The starting design was a 69-residue helical minibinder against a LysM domain/BON superfamily protein from Bacteroidota. All structures and effects described here are a structural model's predictions, plausible but never measured.

Target sequence: MSVQNKYADLVAEAHRLEVADLQVREKDNVLYIDGTTKSTSDKDKLWETYSKIDPDFRSADVVLNLAVAEGASTEYTVASGDSLSKIGKAHGVSWQAIYEANKDIIKNPDLIQAGWKLKIPAK

Starting design: SNMSLAELKERVEKILAKTGNLVQMLVFEQLLWPIKKGKASHAEIVRQNLQKYGFPDEAIDIVVDFLEN

Modelled complex:
């Protein structure tokens, strides 16, 4: 099976996620995928799909060169003991900006829970 | 004896930076993804694949040691 056929679902996902400047090429039975994702979450989804096709880095027959768009929000998973103020300081953004970007989950900015995935705005 | 993931990343990336090989950096980042998610990796298979991409032996040994301990 060619690497192009083996990774067809990965390439289809990259199209579905609207990866910018997507380029796919094969060299020496390695598939090279270059592009720019809208978010870190989208980059992680592509890596997860790769890992399902090539579990445990078994064949190592894909190279993913994925950038994340400038100005795109990043995704941060809240750790135990975090606050929006601490997260903001660590990322160089105000806690108010984080709150505004996540009003769909954060009802009280003083009460965030470990495991929440927050959008961290670009500076 | 037990290196953190952050320490692994720092040590290996310092070595790879000397090679100037972007593909090695990308492949190492791909290797780290399942480790970050707590998925098992087979040290000997990883060694063979890192050799395929021309990783310096020092970097390979650090990664393999991390996976075995």
């Amino acid at each position: 099976m060619s690497v192009q056929n083996k990774y067809a679902d990965l390439v289809a996902e990259a199209h579905r996620l609207e990866v910018a400047d997507l380029q796919v090429r094969e060299k020496d039975n390695v598939l090279y995928i270059d592009g720019t994702t809208k978010s870190t979450s989208d980059k992680d989804k592509l890596w997860e799909t790769y890992s399902k096709i090539d579990p445990d880095f078994r064949s190592a027959d894909v190279v993913l060169n994925l950038a994340v768009a400038e100005g795109a929000s990043t995704e941060y998973t809240v750790a135990s003991g975090d606050s929006l103020s601490k997260i903001g300081k660590a990322h160089g953004v105000s806690w108010q900006a984080i709150y505004e970007a996540n009003k769909d989950i954060i009802k009280n900015p003083d009460l965030i829970q470990a495991g929440w995935k927050l959008k961290i705005p670009a500076k | 004896s037990n290196m953190s993931l952050a320490e692994l990343k720092e040590r290996v990336e310092k070595i790879l930076a000397k090679t100037g090989n972007l593909v090695q950096m990308l492949v190492f980042e791909q290797l780290l993804w399942p480790i970050k998610k707590g998925k098992a990796s087979h040290a000997e298979i990883v060694r063979q694949n890192l050799q395929k991409y021309g990783f310096p032996d020092e970097a390979i040994d650090i990664v393999v040691d991390f996976l075995e301990n």

The binder sat on its second and third helices. In helix 2, V23 and L26 covered the target's strand at V63, Q30 hydrogen-bonded to that strand's backbone, and E29 and W33 met the target's helix around K43 and W47. Binder V27, L31 and L50 surrounded F57 in a target loop, whose backbone formed hydrogen bonds with N49, K52 and Y53 of binder helix 3.

## Variant 1: position 40

A to V at position 40, in a binder loop, was predicted to be helpful. Both residues only grazed target D56, but neighbouring binder S41 gained hydrogen bonds to the D56 backbone. Branched valine may have steadied the loop. This became the working design.

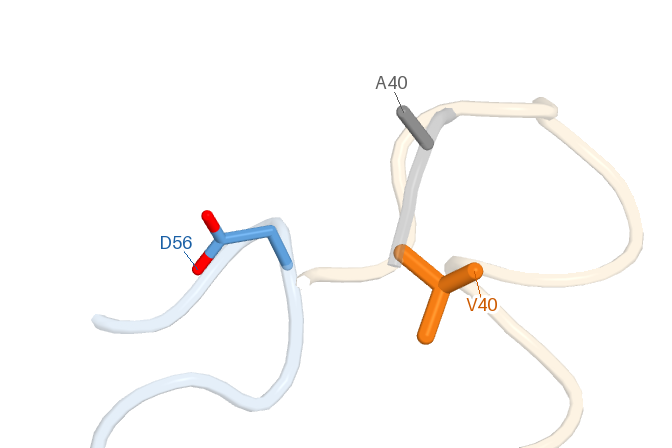
A to V at position 40 near target D56, with the old side chain gray, the new orange and target residues blue. Each close-up shows one of several predicted models, with close polar atoms joined by dashes; only those that persist from model to model count as bonds in the text.

## Variant 2: positions 40 and 41

Combining V to G at position 40 with S to R at position 41 was predicted to be harmful. G40 made a backbone hydrogen bond to target D56, but R41 kept none of serine's contacts with target D56 and R58. Either that loss or a floppier loop could have been responsible.

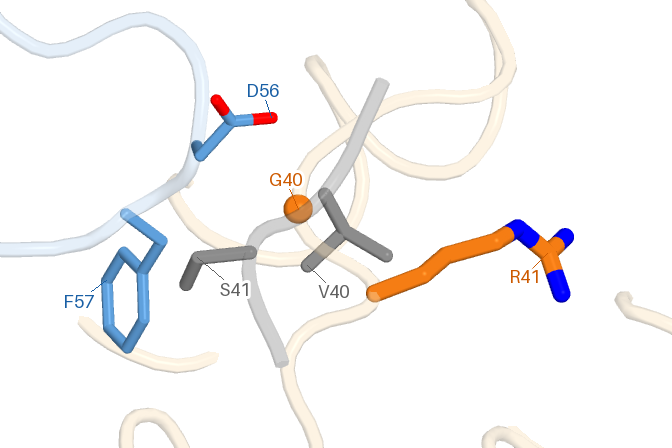
V to G at position 40 and S to R at position 41, near target D56 and F57.

## Variant 3: position 49

N to G at position 49 was predicted to be very harmful. Asparagine had bonded to the backbone of target F57 and R58 and rested against F57 and A60, whereas glycine hardly reached them. It probably left a gap and may have loosened helix 3.

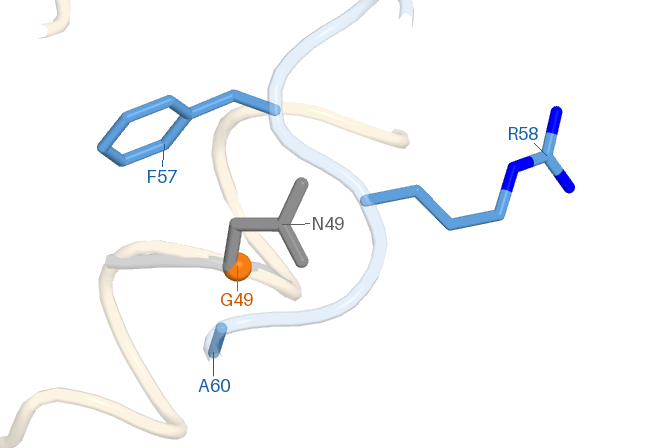
N to G at position 49, facing target F57, R58 and A60.

## Variant 4: positions 34 and 63

Together, P to M at position 34 and V to I at position 63 were predicted to be helpful. Proline in helix 2 had touched target D56; methionine reached target Y50, S51 and F57, a largely aromatic patch suited to a flexible nonpolar chain. Binder K39 also gained a salt bridge to target E48. Binder position 63, in helix 4, made no lasting target contact, but its contribution was not isolated. Both substitutions entered the working design.

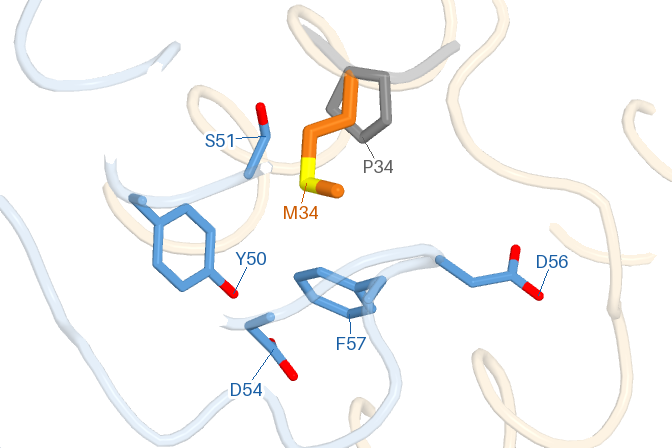
P to M at position 34, among target Y50, S51, D56 and F57.

## Variant 5: positions 45 and 52

In helix 3, I to Y at position 45 with K to S at position 52 was predicted to be harmful. Tyrosine kept isoleucine's contact with target R58, adding a hydrogen bond there and contact with target D56. Serine lost lysine's bonds to the backbone of target S59 and A60, and binder K39 and S41 lost bonds to D56. These losses may have outweighed the gains.

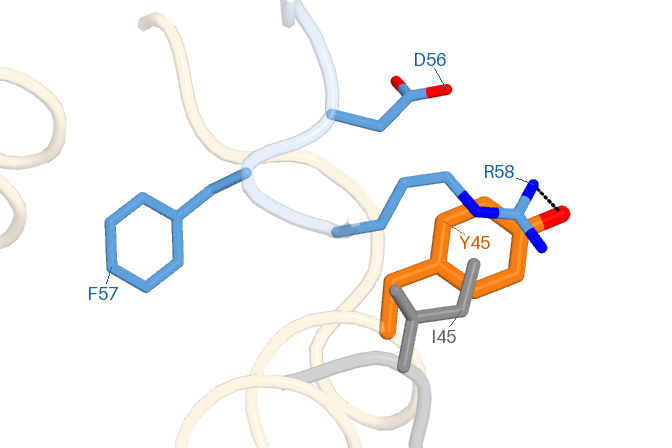
I to Y at position 45, beside target D56, F57 and R58.

## Variant 6: position 30

The prediction for Q to I at position 30 was harmful. In the working design, glutamine lay against target W47; isoleucine also reached target Y50 and L64. However, binder W33 and N49 lost hydrogen bonds to target D44 and R58, respectively, suggesting that the branched side chain disturbed the wider fit.

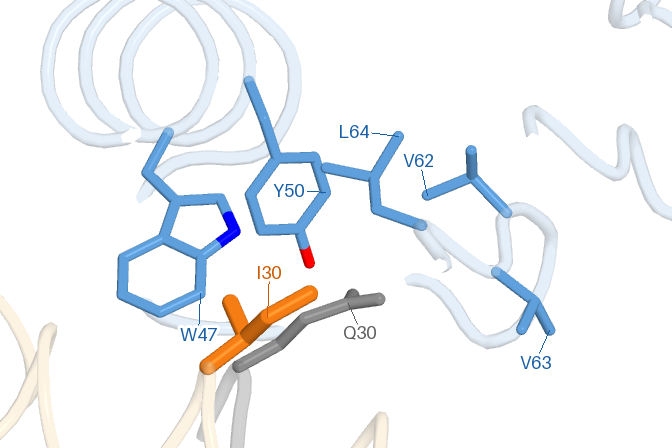
Q to I at position 30, near target W47, Y50 and L64.

## Variant 7: positions 34 and 40

M to F at position 34 plus V to A at position 40 was predicted to be harmless, without benefit. Phenylalanine covered methionine's patch as well as target D56, while alanine, like valine, only brushed the target. The patch seemed to accept a ring, although opposing effects could have cancelled. Neither substitution was kept.

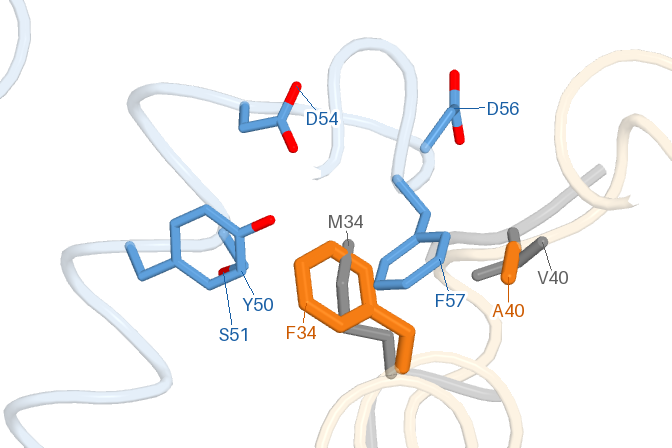
M to F at position 34 and V to A at position 40, near target Y50, D56 and F57.

## Variant 8: position 49

N to Q at position 49 was predicted to be neutral. The longer amide lay along target F57 through A60, keeping the hydrogen bond to the R58 backbone but not that to F57. Similar chemistry apparently served equally well, and asparagine stayed.

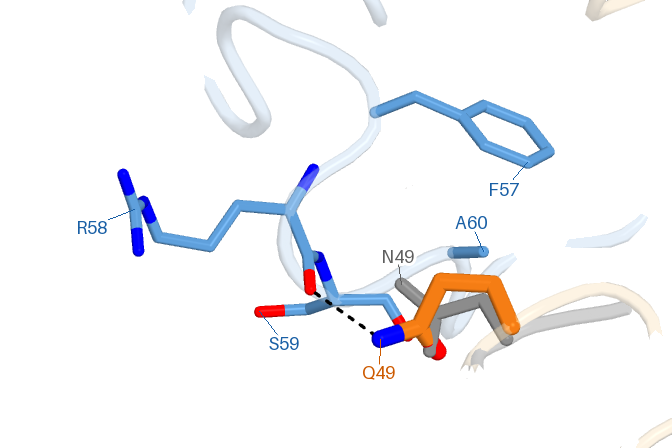
N to Q at position 49, along target F57 through A60.

## Variant 9: positions 23 and 49

Pairing V to E at position 23 with N to V at position 49 was predicted to be harmless. Glutamate traded contact with target V63 for packing and a hydrogen bond with target Y32. V49 lost asparagine's hydrogen bonds but rested on target F57 and S59. Either packing sufficed there or E23 compensated. The working design was unchanged.

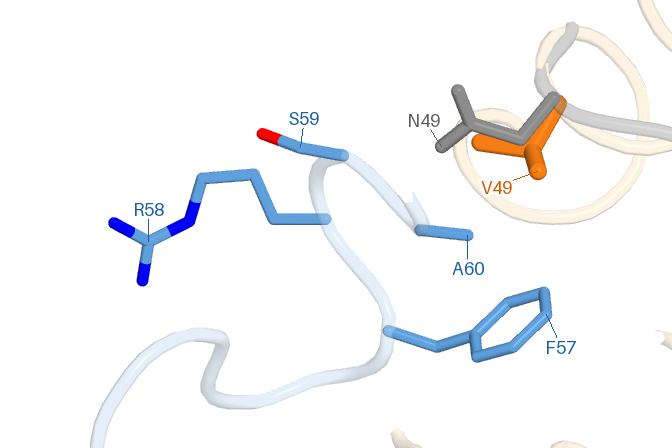
N to V at position 49, beside target F57 through A60.

## Variant 10: position 23

V to M at position 23 was predicted to be harmful. Both side chains touched target V63, so the local contacts did not explain the result. Farther away, binder K39 and N49 lost bonds to the target loop's backbone, perhaps reflecting a small shift in seating.

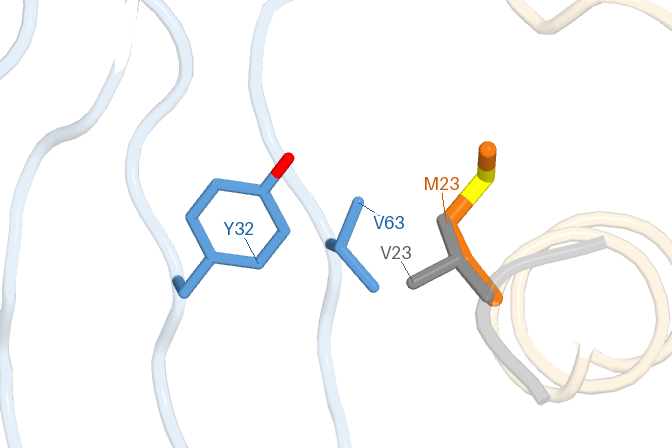
V to M at position 23, near target Y32 and V63.

## Variant 11: position 39

In the binder loop, K to H at position 39 was predicted to be neutral. Histidine gave up lysine's salt bridge to target E48 and contacts with target S51, but preserved the backbone bond to target D56. Lysine's side-chain contacts therefore looked dispensable, though it remained in the working design.

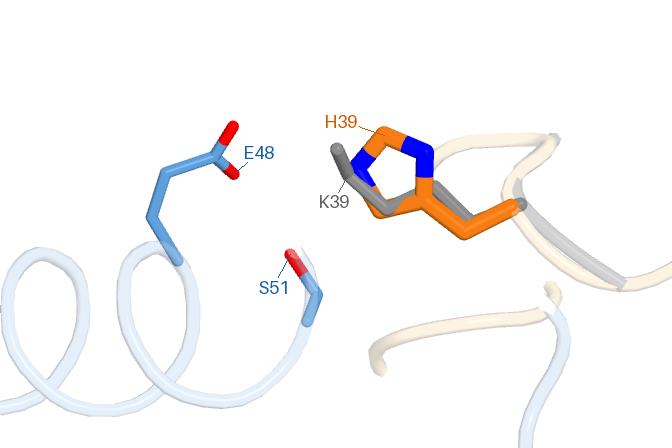
K to H at position 39, opposite target E48 and S51.

## Variant 12: positions 29 and 50

E to V at position 29 together with L to W at position 50 was predicted to be very harmful. Glutamate had formed a salt bridge with target K43, and leucine had touched target F57. The variant could not be placed reliably, so the lost charge and crowding by tryptophan were only possible explanations.

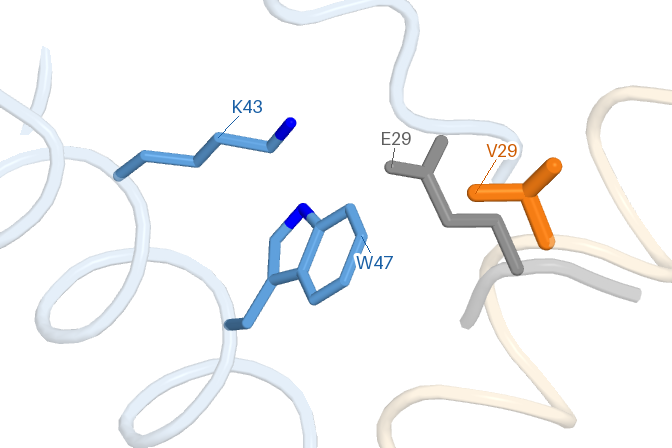
E to V at position 29, with target K43 and W47.

## Variant 13: position 26

A harmful effect was predicted for L to V at position 26. Valine still touched target V63 and N65, but binder Q30 lost contact with target W47. Being shorter and less suited to a helix, valine may have supported this face less well.

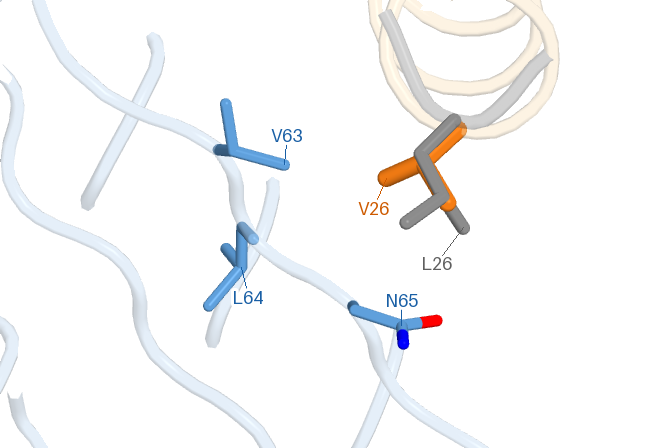
L to V at position 26, against target V63, L64 and N65.

## Variant 14: position 49

N to H at position 49 was predicted to be harmless. Histidine retained the packing against target F57 and A60 and the bond to the F57 backbone, losing that to target R58. Its polar ring apparently filled asparagine's role, but brought no gain and was not adopted.

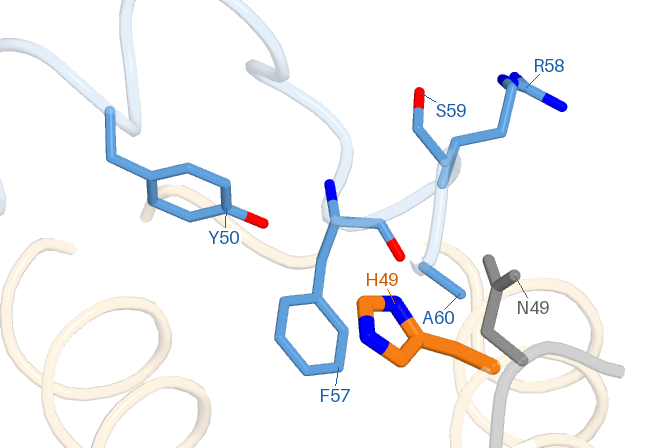
N to H at position 49, near target F57, R58 and A60.

## Variant 15: position 50

For L to K at position 50, the predicted effect was very harmful. Leucine had lain against target F57; lysine found no stable partner, and binder V46 also lost F57. A charge probably disrupted the nonpolar pocket around that ring.

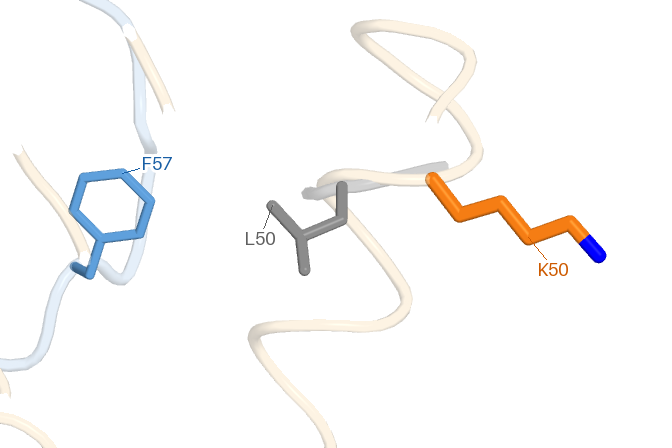
L to K at position 50, beside target F57.

## Variant 16: positions 30 and 53

Q to D at position 30 with Y to M at position 53 was predicted to be severely harmful. Glutamine had touched target W47, while tyrosine had covered target A60 and V63 and bonded to the A60 backbone. No dependable arrangement of the complex emerged. A charge near nonpolar surface or the missing tyrosine could have been the cause.

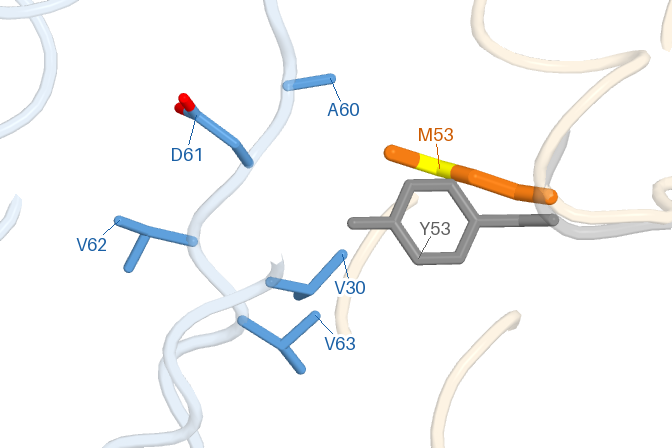
Y to M at position 53, overlaid on the earlier pose near target A60 and V63.

## Variant 17: positions 22 and 26

In helix 2, L to M at position 22 and L to Q at position 26 were jointly predicted to be very harmful. Position 22 lost its faint contact with target N65, while Q26 kept N65 but left target V63. Losing nonpolar cover over V63 was a plausible cause, although the substitutions were not separated.

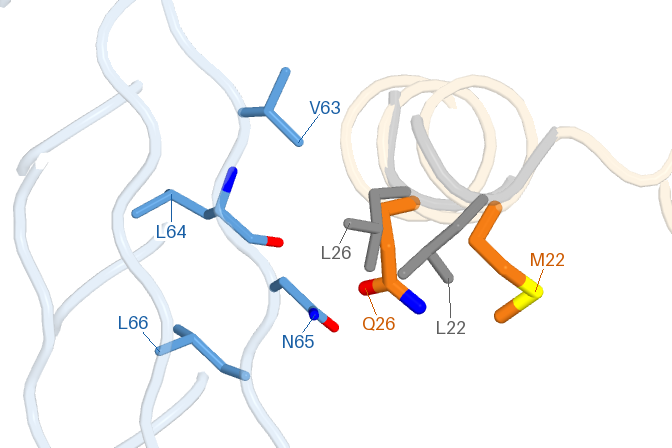
L to M at position 22 and L to Q at position 26, along target V63 through L66.

## Variant 18: positions 31 and 34

L to I at position 31 alongside M to L at position 34 was predicted to be neutral. Both positions still met target F57, although L34 no longer reached target Y50 or S51. Keeping F57 covered may have been enough. Neither substitution was carried forward.

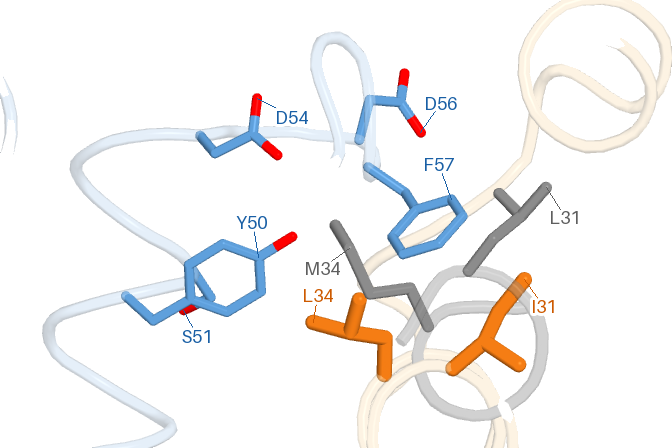
L to I at position 31 and M to L at position 34, near target Y50, S51 and F57.

## The resulting design

Variant 4 was the best overall, predicted to be far better than the start. It carried A to V at position 40, P to M at position 34 and V to I at position 63.

Final design: SNMSLAELKERVEKILAKTGNLVQMLVFEQLLWMIKKGKVSHAEIVRQNLQKYGFPDEAIDIIVDFLEN

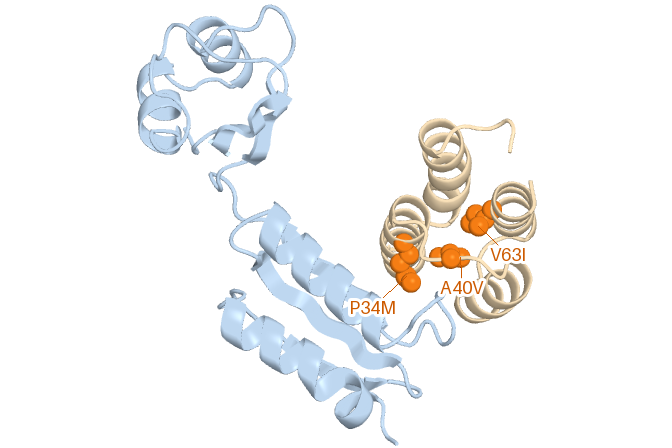
The final complex, with the target pale blue, the binder pale orange and changed side chains as orange spheres.

The predictions favored a nonpolar pocket around target F57, built from binder V27, L31, M34, V46 and L50, with leucine at position 26 and valine rather than methionine at 23 over target V63. Position 34 also accepted phenylalanine or leucine in paired substitutions. Binder E29, Q30 and W33 covered target W47, with E29 pairing with target K43.

Around that core, they favored hydrogen bonds to the target loop from binder S41, K52, Y53 and the backbone at position 39, with valine at 40. Position 49 appeared to need a side chain able to reach F57, with N, Q and H serving alike. They argued against glycine at 49, lysine at 50, isoleucine at 30 and valine at 26 and, less certainly because the substitutions were paired, against a polar residue at 26, extra bulk at 50, or removing E29, S41, K52 or Y53.